The target is an Rrf2 family transcriptional regulator from Bacteroidota.

Target sequence: MNKFPSISEASSIAIHSLALVANHRGSINVNQMAKKTGFSRNHIAKVMQLLVRQGYLRSGRGPKGGFELLKEAGKVNLLEIIELIEGKMEHSFCGIDEGRCPFESCVFGNLPAEFSERFRKFYENRKISEIKLENNTELNKN

Starting nanobody, numbered sequentially along the chain: EVQLVESGGGVVQPGGSLRLSCVASRITFNNNGMAWYRQTPGNQRDWLATITYVGYADYADSVKGRFTVSRDNAKNTVYLQMNSLRPEDTALYYCRDLAYDYWGQGTLVTVSS

Modelled complex:
Amino acid sequence: MNKFPSISEASSIAIHSLALVANHRGSINVNQMAKKTGFSRNHIAKVMQLLVRQGYLRSGRGPKGGFELLKEAGKVNLLEIIELIEGKMEHSFCGIDEGRCPFESCVFGNLPAEFSERFRKFYENRKISEIKLENNTELNKN
Amino acid sequence: EVQLVESGGGVVQPGGSLRLSCVASRITFNNNGMAWYRQTPGNQRDWLATITYVGYADYADSVKGRFTVSRDNAKNTVYLQMNSLRPEDTALYYCRDLAYDYWGQGTLVTVSS
């Protein structure tokens, strides 16, 4: 269903990359992120610049440039990142405008609304700081 | 190329309220985060609040609960609603475009009895 909440590749990149930045000692660059995640370097770079423009990250310059968080990782929830990229999840799932539906109850039942609410509640309560690297094996080795 | 114009400052009694506006001119920056800062004489600018273009806000502890940042992207305008104002809120208030590190000229807020 086209209107169900979803996590695009861009949203996945944003969340994985923010988690890497939050777990890394010092700054981490696009090449390091690509090596750890397998996402394309160009797509990571585009998403990282979006996050810089919104005040989540600062970008460094020079041979050891990279990204660092500008916000505390405990204050950044996953829903705000998803909505930044996908848009707010305030609209109908079925494509009929609010108020035009001729039926006395939703033909899809209550499942689309329940799924959207579960999605929103889960990700607004999950913080970047809660995401940890497995076995702590890829920390900064500058 | 981009100019930011703050307005809405003035003189208000303690406990009062003011609403500041920041209008971006010449180029639309609808996709950028915006922030508010303030500065008292002889001090560095203090960060107060940041808002993403989709409306998620963050606040400095000193103003949380009293100040609210909002934005109207159609008007290229960011607002700072300041409630329960105190004498220590007296400062020159600046807005900032986070994508281009642009600052406005500031608007003066004076809180005195």
């Amino acid at each position: 269903m086209n209107k169900f909440p979803s996590i695009s590749e861009a949203s996945s990149i944003a969340i994985h990359s923010l988690a890497l930045v939050a777990n890394h000692r010092g700054s981490i660059n696009v090449n390091q992120m690509a090596k750890k995640t397998g996402f394309s370097r160009n797509h990571i770079a585009k998403v990282m610049q979006l996050l810089v423009r919104q005040g989540y990250l600062r970008s460094g310059r020079g041979p050891k440039g990279g990204f660092e968080l500008l916000k505390e990782a405990g204050k950044v929830n996953l829903l705000e990142i998803i909505e930044l990229i996908e848009g707010k999840m305030e609209h109908s799932f079925c494509g009929i405008d609010e108020g035009r539906c001729p039926f006395e109850s939703c033909v899809f039942g209550n499942l689309p609304a329940e799924f959207s609410e579960r999605f929103r509640k889960f990700y607004e309560n999950r913080k970047i700081s809660e995401i940890k690297l497995e076995n702590n094996t890829e920390l900064n080795k500058n | 190329e981009v100019q930011l114009v703050e307005s809405g400052g003035g003189v208000v009694q303690p406990g009062g309220s003011l609403r500041l506006s920041c209008v971006a001119s010449r180029i639309t920056f609808n996709n950028n985060g915006m922030a508010w800062y303030r500065q008292t004489p002889g001090n560095q600018r203090d960060w107060l609040a940041t808002i993403t273009y989709v409306g998620y806000a963050d606040y400095a502890d000193s103003v949380k609960g009293r100040f609210t940042v909002s934005r109207d992207n159609a008007k290229n305008t960011v607002y700072l609603q300041m409630n329960s104002l105190r004498p220590e809120d007296t400062a020159l208030y600046y807005c900032r475009d986070l994508a281009y590190d642009y600052w406005g000229q500031g608007t003066l807020v004076t809180v005195s009895s």

All structures and changes in binding described here come from computation, not measurement.

## Mutant 1

Q: In the binder's CDR1, Asn31 hydrogen-bonds through its backbone to the target's Gln54. What does Asn31Lys do?

A: The mutation is predicted to be helpful, and this mutant becomes the parent sequence, the best design so far and the basis for further mutations. Lys31 keeps the same backbone bond, so the contacts do not explain the gain.

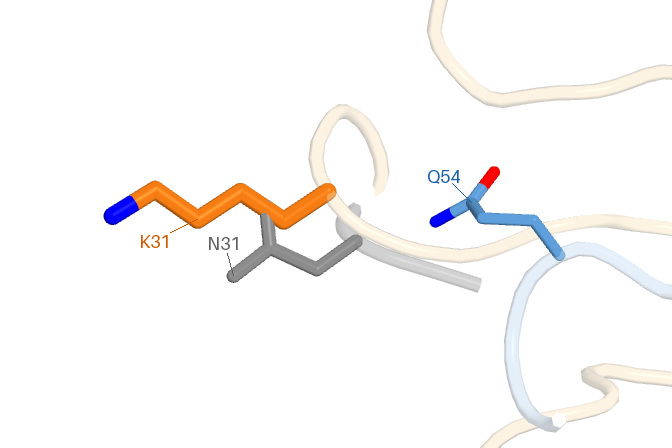
Asn31Lys beside the target's Gln54, with the old side chain gray, the new one orange and target residues blue. Only one of the repeated predictions is pictured each time, with dashes for its possible hydrogen bonds; the text follows the consensus of the predictions, so the two can differ.

## Mutant 2

Q: The binder's Ala99, in CDR3, rests against the target's Arg53. How does Ala99Gly fare?

A: It is predicted to be beneficial and joins the parent sequence. Gly99 only grazes Arg53. Glycine may let the loop settle differently, but no new contact accounts for the improvement.

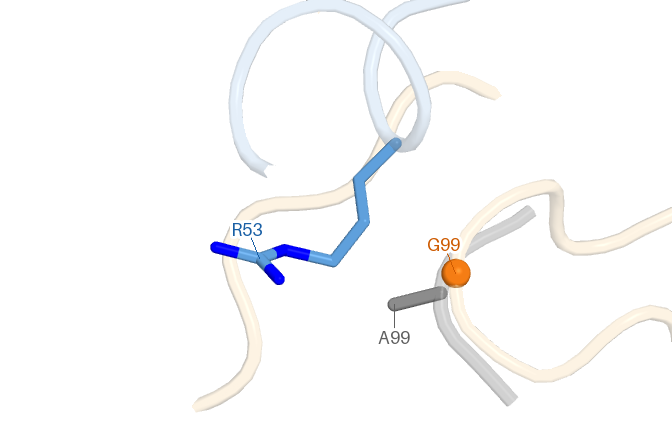
Ala99Gly with the target's Arg53.

## Mutant 3

Q: The binder's Asn32 and Leu98 both brush the target's Arg53 and Gln54, and Leu98 also Gly55. Its Asp58, in CDR2, lies against the target's Lys71 and forms a salt bridge with Lys75. What follows from Asn32Ser, Asp58Asn and Leu98Phe together?

A: The combination is predicted to be helpful, and all three are carried forward. Ser32 remains peripheral, Asn58 meets the target's Ala73, and Phe98 packs against its Gln54, Gly55, Leu70 and Glu72. The binder's framework residues Tyr37 and Trp47 now reach Glu72, Tyr37 with a hydrogen bond.

The binder's Val54 loses a backbone bond to the target's Lys88, while its Lys64 escapes the like charge of Lys75. The broader packing may outweigh the lost salt bridge, though no mutation can be credited alone.

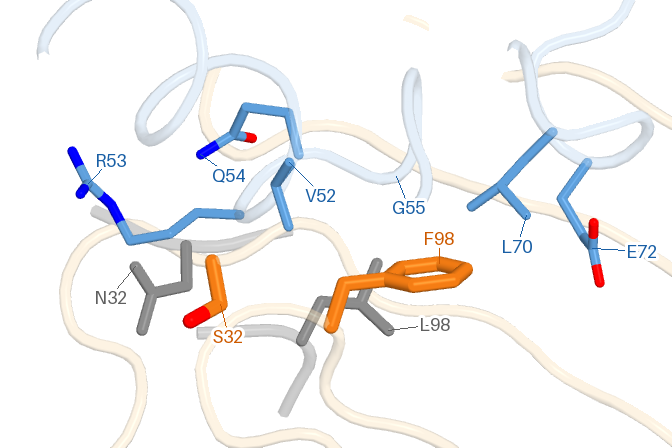
Leu98Phe and Asn32Ser near the target's Arg53, Gln54, Gly55, Leu70 and Glu72.

## Mutant 4

Q: The binder's Phe98 now spans the target's Gln54, Gly55, Leu70 and Glu72. What is the effect of Phe98Thr?

A: This mutation is predicted to be strongly deleterious, so the parent sequence stands. Thr98 touches Gly55 and hydrogen-bonds to the target backbone at Arg53 and Gly55, but the binder's Tyr37 leaves Glu72 and its Gly33 loses a bond to Gln54. New polar bonds apparently cannot replace the ring's reach.

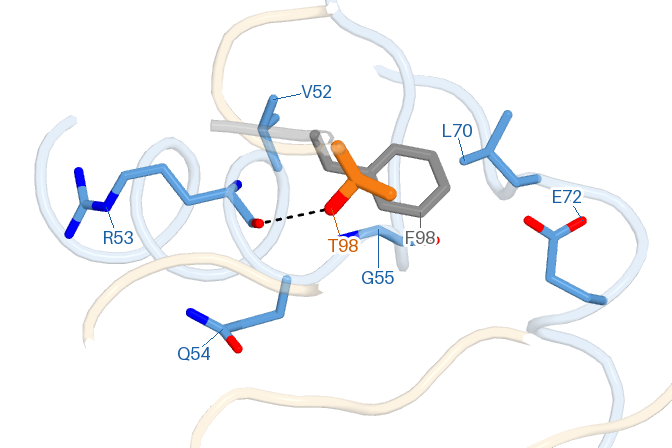
Phe98Thr among the target's Arg53, Gln54, Gly55, Leu70 and Glu72.

## Mutant 5

Q: The binder's Tyr56, in CDR2, lies on the target's Glu80 and Glu83, hydrogen-bonding to the latter. Phe98 covers the Gly55 and Leu70 patch, and Gly99 grazes Arg53. What happens with Tyr56Leu, Phe98Tyr and Gly99Tyr?

A: Together they are predicted to be harmful and are not kept. Leu56 adds the target's Leu84 but cannot hydrogen-bond to Glu83, while Tyr98 bonds to Glu72 and Tyr99 to Arg53. The binder's Asn58 trades Ala73 for Glu80, and its Thr50 loses a bond to the Glu72 backbone. That rearrangement may be the cost, but the culprit is unclear.

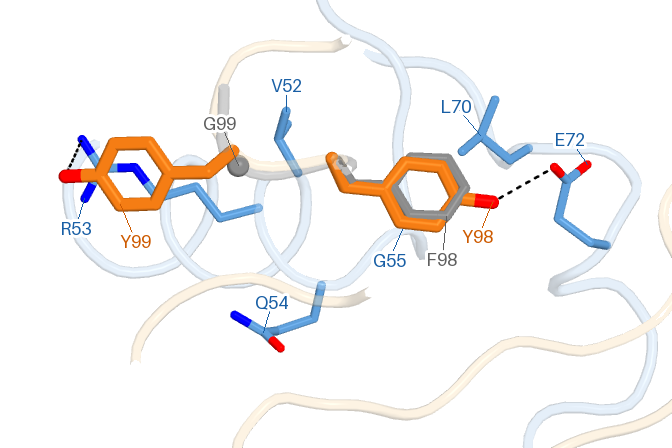
Phe98Tyr and Gly99Tyr near the target's Arg53, Gly55, Leu70 and Glu72.

## Mutant 6

Q: The binder's Ser32, in CDR1, has only glancing contact with the target's Arg53 and Gln54. How does Ser32Arg compare?

A: It is predicted to be very harmful and is dropped. Arg32 gains no contact, and the binder's Phe98 no longer packs on Gln54. A long, positive side chain may be awkward near Arg53, though the contacts say little about so large a loss.

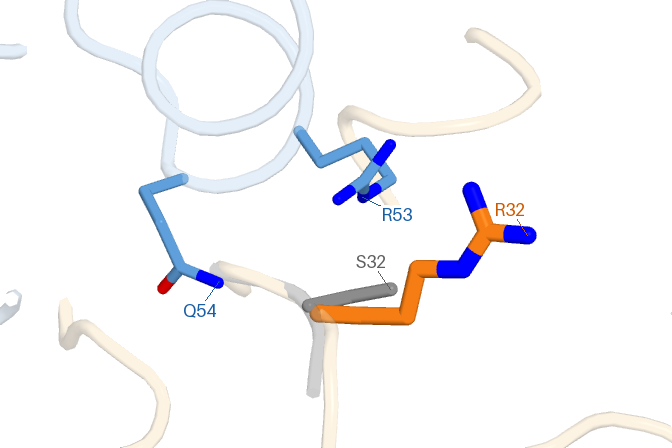
Ser32Arg beside the target's Arg53 and Gln54.

## Mutant 7

Q: What does Phe98Val do to the binder, whose Phe98 ring stretches from the target's Gln54 and Gly55 to Leu70 and Glu72?

A: The substitution is predicted to be severely deleterious, leaving the parent sequence unchanged. Val98 merely skims the target's Val52, Arg53 and Gly55, and the binder's Tyr37 and Thr50 both let go of Glu72. Hydrophobicity alone seems insufficient when the side chain is this short.

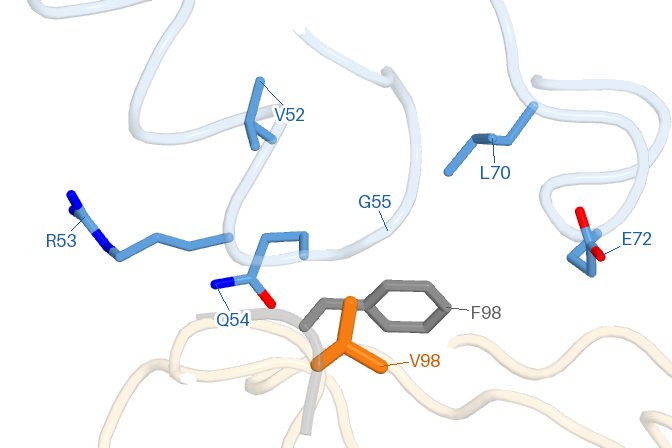
Phe98Val with the target's Val52, Arg53, Gly55, Leu70 and Glu72.

## Mutant 8

Q: The backbone of the binder's Gly33, in CDR1, hydrogen-bonds to the target's Arg53 backbone and to Gln54, at the end of a helix. What comes of Gly33Asn?

A: Gly33Asn is predicted to be highly harmful and is discarded. The mutant has no reliable binding pose. The two backbones probably approach too closely to leave room for a side chain.

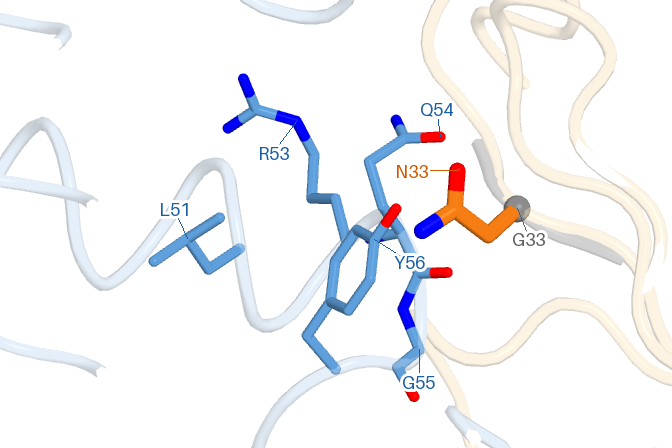
Gly33Asn overlaid on the parent sequence's pose, near the target's Arg53, Gln54 and Gly55.

## Mutant 9

Q: In CDR2, the binder's Thr50 hydrogen-bonds to the backbone of the target's Glu72. What is the result of Thr50Pro?

A: The change is predicted to be strongly deleterious, and Thr50 stays. Pro50 makes no lasting target contact. Although the binder's Thr52 picks up Gln54, its Tyr37 loses Glu72 and its Asn58 loses Ala73. Proline cannot donate a hydrogen bond and may also distort the binder's strand.

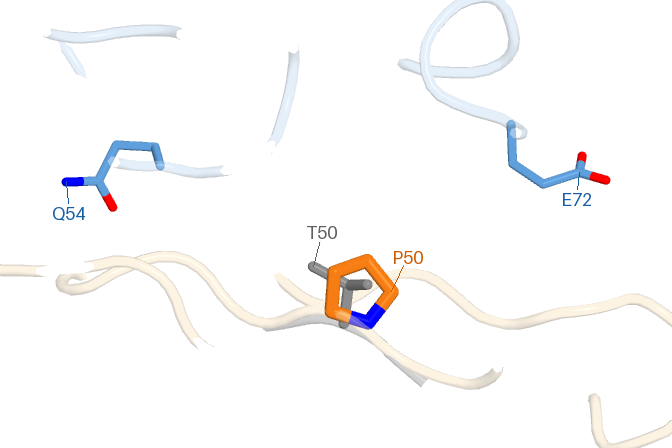
Thr50Pro with the target's Gln54 and Glu72.

## Mutant 10

Q: The binder's Phe98 sits against the target's Gln54, Gly55, Leu70 and Glu72. How does Phe98Gln perform?

A: It is predicted to be very harmful, so Phe98 is retained. No dependable pose emerges. Glutamine is fairly long, but being flexible and polar it presumably cannot supply the flat, nonpolar face that suits Gly55 and Leu70.

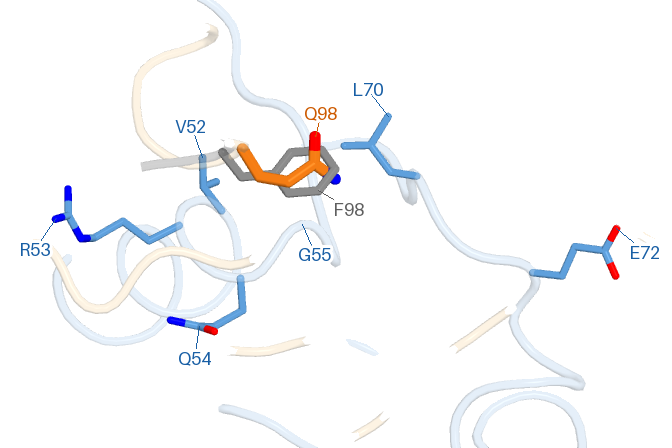
Phe98Gln near the target's Gln54, Gly55, Leu70 and Glu72.

## Mutant 11

Q: The binder's Tyr56 lies along a target helix, contacting Glu80 and hydrogen-bonding to Glu83. What does Tyr56Gln change?

A: The mutation is predicted to be neutral, and the parent sequence keeps tyrosine. Gln56 still touches Glu80 and bonds to its backbone, while the binder's Phe98 slips off Gln54. One polar contact seems able to replace another here, so the ring looks dispensable.

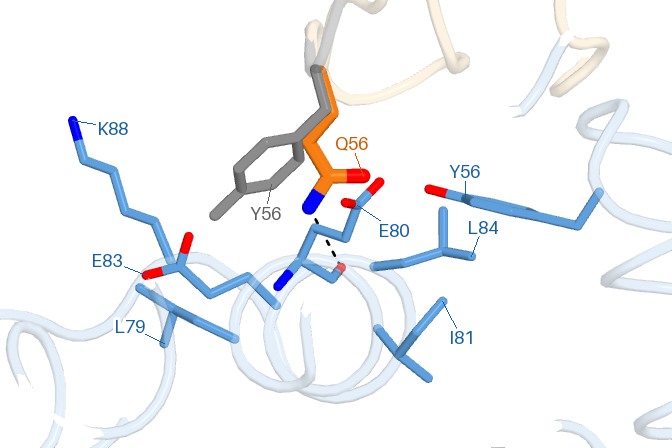
Tyr56Gln beside the target's Glu80, Glu83 and Leu84.

## Mutant 12

Q: The binder's Thr50 bonds to the target's Glu72 backbone, its Tyr53 in CDR2 makes a backbone bond to Gln54, and Phe98 packs between those target residues. What do Thr50Val, Tyr53Trp and Phe98Leu do together?

A: The set is predicted to be severely deleterious, and none is adopted. The complex cannot be modelled with confidence. Losing both the Thr50 hydroxyl and the Phe98 ring could undo the hold on Glu72, but the bulkier Trp53 may also contribute.

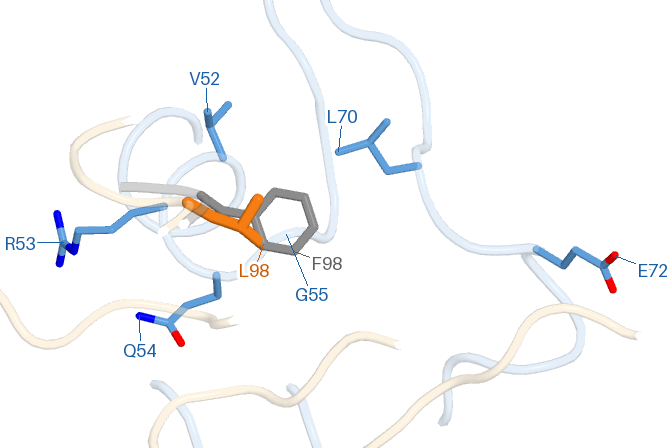
Phe98Leu among the target's Gln54, Gly55, Leu70 and Glu72.

## Mutant 13

Q: In the parent sequence, Tyr53 bonds through its backbone to the target's Gln54, Asn58 touches Ala73, and Phe98 reaches from Gln54 to Glu72. What about Tyr53His, Asn58Met and Phe98Pro?

A: This mutant is predicted to be highly harmful and is set aside. The pose shifts, with His53 adding a bond to Gln54 and packing on Leu84, and Met58 meeting the target's Tyr56, Ala73 and Val76. Pro98 retains only Gly55.

The binder's Ser32 gains a bond to Arg53, but Gly33 loses Gln54, Tyr37 loses Glu72, and Asp61 approaches that glutamate's like charge. Disruption around Glu72 is a plausible cause, though the mutations cannot be separated.

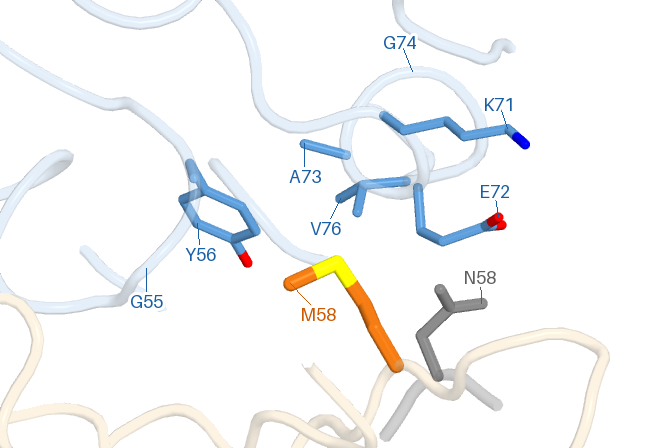
Asn58Met near the target's Tyr56, Glu72, Ala73 and Val76.

## Mutant 14

Q: The binder's Gly99 lightly touches the target's Arg53. What does Gly99Ala, a return to the starting residue, do?

A: It is predicted to be harmless, with no clear gain, and glycine stays. Ala99 packs on Arg53 again. Glycine's earlier advantage does not show in this background, suggesting that it depends on the surrounding sequence.

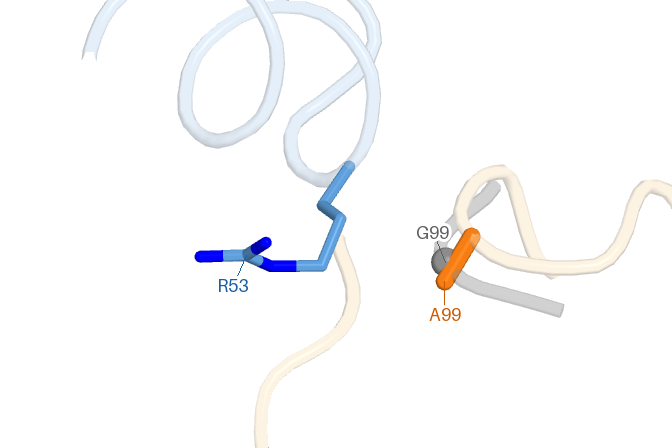
Gly99Ala with the target's Arg53.

## Mutant 15

Q: The binder's Asn58 contacts the target's Ala73, Phe98 lies across Gln54, Gly55, Leu70 and Glu72, and Gly99 skims Arg53. How do Asn58Phe, Phe98Tyr and Gly99Tyr fare?

A: Jointly they are predicted to be strongly deleterious and are not carried forward. Phe58 packs on the target's Tyr56, Ala73 and Val76. Both new tyrosines meet Arg53, and Tyr98 keeps Gly55 and Leu70. The binder's Asp61 gains a salt bridge to Lys75, yet Tyr37 and Thr50 lose Glu72. The added bulk may pry that region apart.

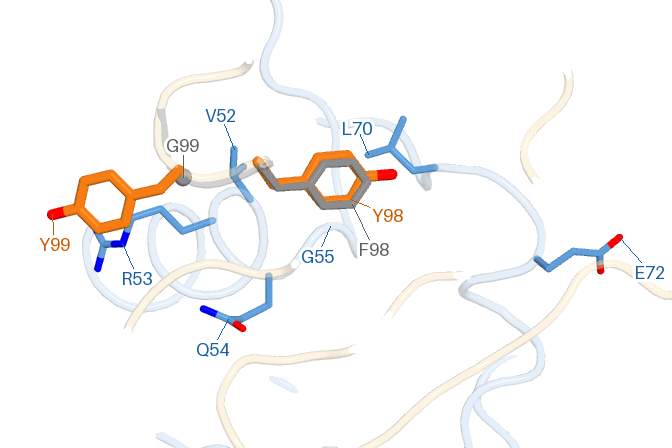
Phe98Tyr and Gly99Tyr beside the target's Arg53, Gly55, Leu70 and Glu72.

## Mutant 16

Q: The binder's Gly33 makes backbone bonds to the target's Arg53 and Gln54, Tyr53 makes one to Gln54, and Tyr56 contacts Glu80 and Glu83. What follows from Gly33Leu, Tyr53Phe and Tyr56Phe?

A: The trio is predicted to be very harmful, and the parent sequence is kept. No credible pose is found. Given the result with Gly33Asn, crowding at position 33 is the leading suspect, although Phe56 also lacks the hydroxyl that could bond to Glu83.

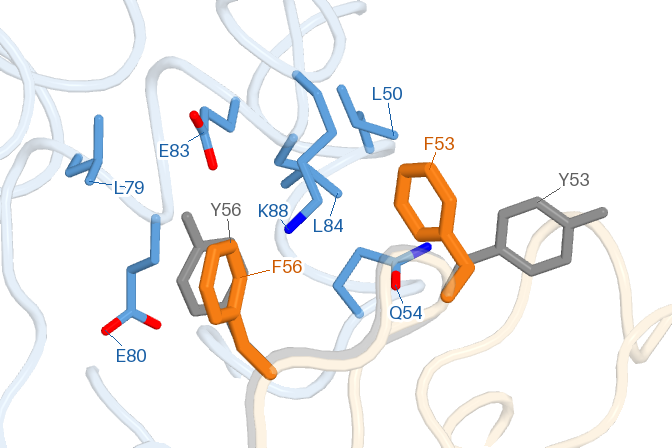
Tyr56Phe and Tyr53Phe overlaid on the parent sequence's pose, near the target's Gln54, Glu80, Glu83 and Leu84.

## Mutant 17

Q: The binder's Asn58 rests on the target's Ala73. What is the effect of Asn58Tyr?

A: The mutation is predicted to be severely deleterious and is rejected. Tyr58 bonds to the target's Gly55 backbone and packs on its Tyr56, Glu72 and Val76. As with Phe58, the binder's Asp61 pairs with Lys75 while Tyr37 and Thr50 lose Glu72. A ring here appears to displace contacts worth more than those it adds.

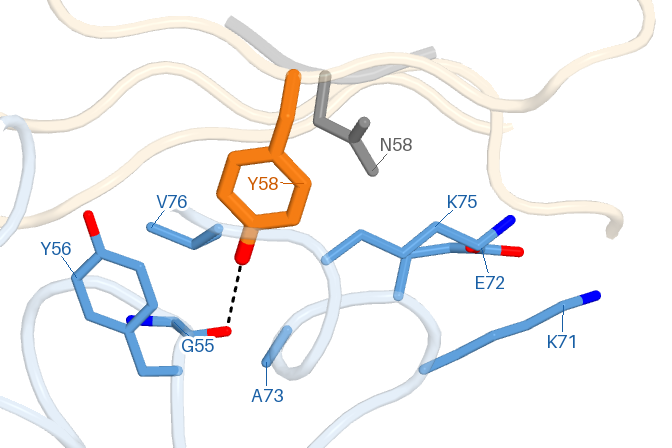
Asn58Tyr among the target's Gly55, Tyr56, Glu72, Ala73 and Val76.

## Mutant 18

Q: The binder's Gly33 holds the target's Arg53 and Gln54 through backbone hydrogen bonds. What does Gly33Leu do alone?

A: By itself it is predicted to be highly harmful, and glycine remains. The binder again lacks a trustworthy pose, so this mutation could suffice to explain mutant 16. Polar asparagine and nonpolar leucine fare alike, pointing to a shortage of space.

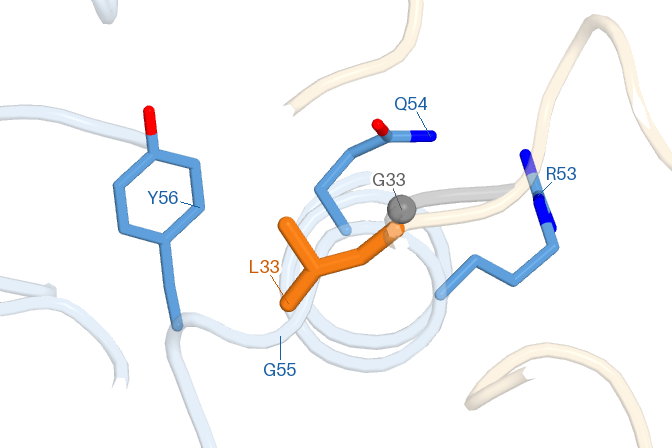
Gly33Leu overlaid on the parent sequence's pose, near the target's Arg53, Gln54 and Gly55.

## What the target wants

The best design is mutant 3, carrying Asn31Lys, Asn32Ser, Asp58Asn, Leu98Phe and Ala99Gly. It is predicted to be much better than the starting nanobody, with moderate confidence in the modelled interface.

Final sequence: EVQLVESGGGVVQPGGSLRLSCVASRITFNKSGMAWYRQTPGNQRDWLATITYVGYANYADSVKGRFTVSRDNAKNTVYLQMNSLRPEDTALYYCRDFGYDYWGQGTLVTVSS

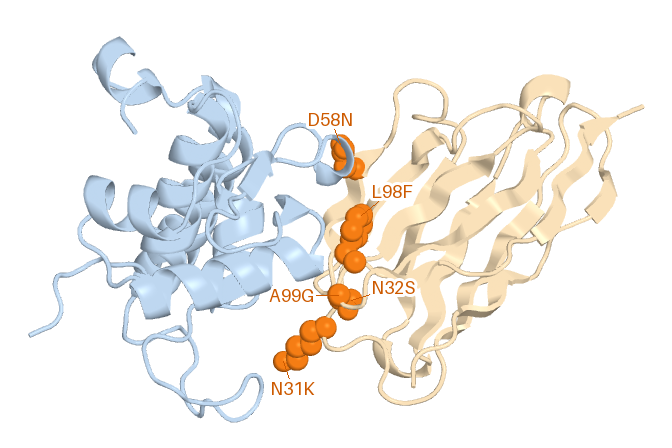
The whole final complex, with the target pale blue, the binder pale orange and side chains that differ from the start as orange spheres.

The predictions favor a binder that holds two neighboring parts of the target. At the target's Arg53 and Gln54, backbone hydrogen bonds come from the binder's Lys31, Gly33 and Tyr53, and position 33 appears to need glycine. Around the target's Glu72, the binder supplies hydrogen bonds from Tyr37 and Thr50, packing from Trp47 and a salt bridge from Arg96. Its Phe98 links the two parts by laying a ring across Gly55 and Leu70.

A compact residue such as asparagine suits binder position 58. There is more latitude at position 56, where tyrosine or glutamine can hydrogen-bond to the target's acidic helix, and at 99, where glycine or alanine serves.

The predictions argue against a side chain at binder position 33, arginine at 32, proline at 50, a ring at 58, and small or polar replacements for Phe98. Extra contacts are not expected to pay when they cost the hold on the target's Glu72.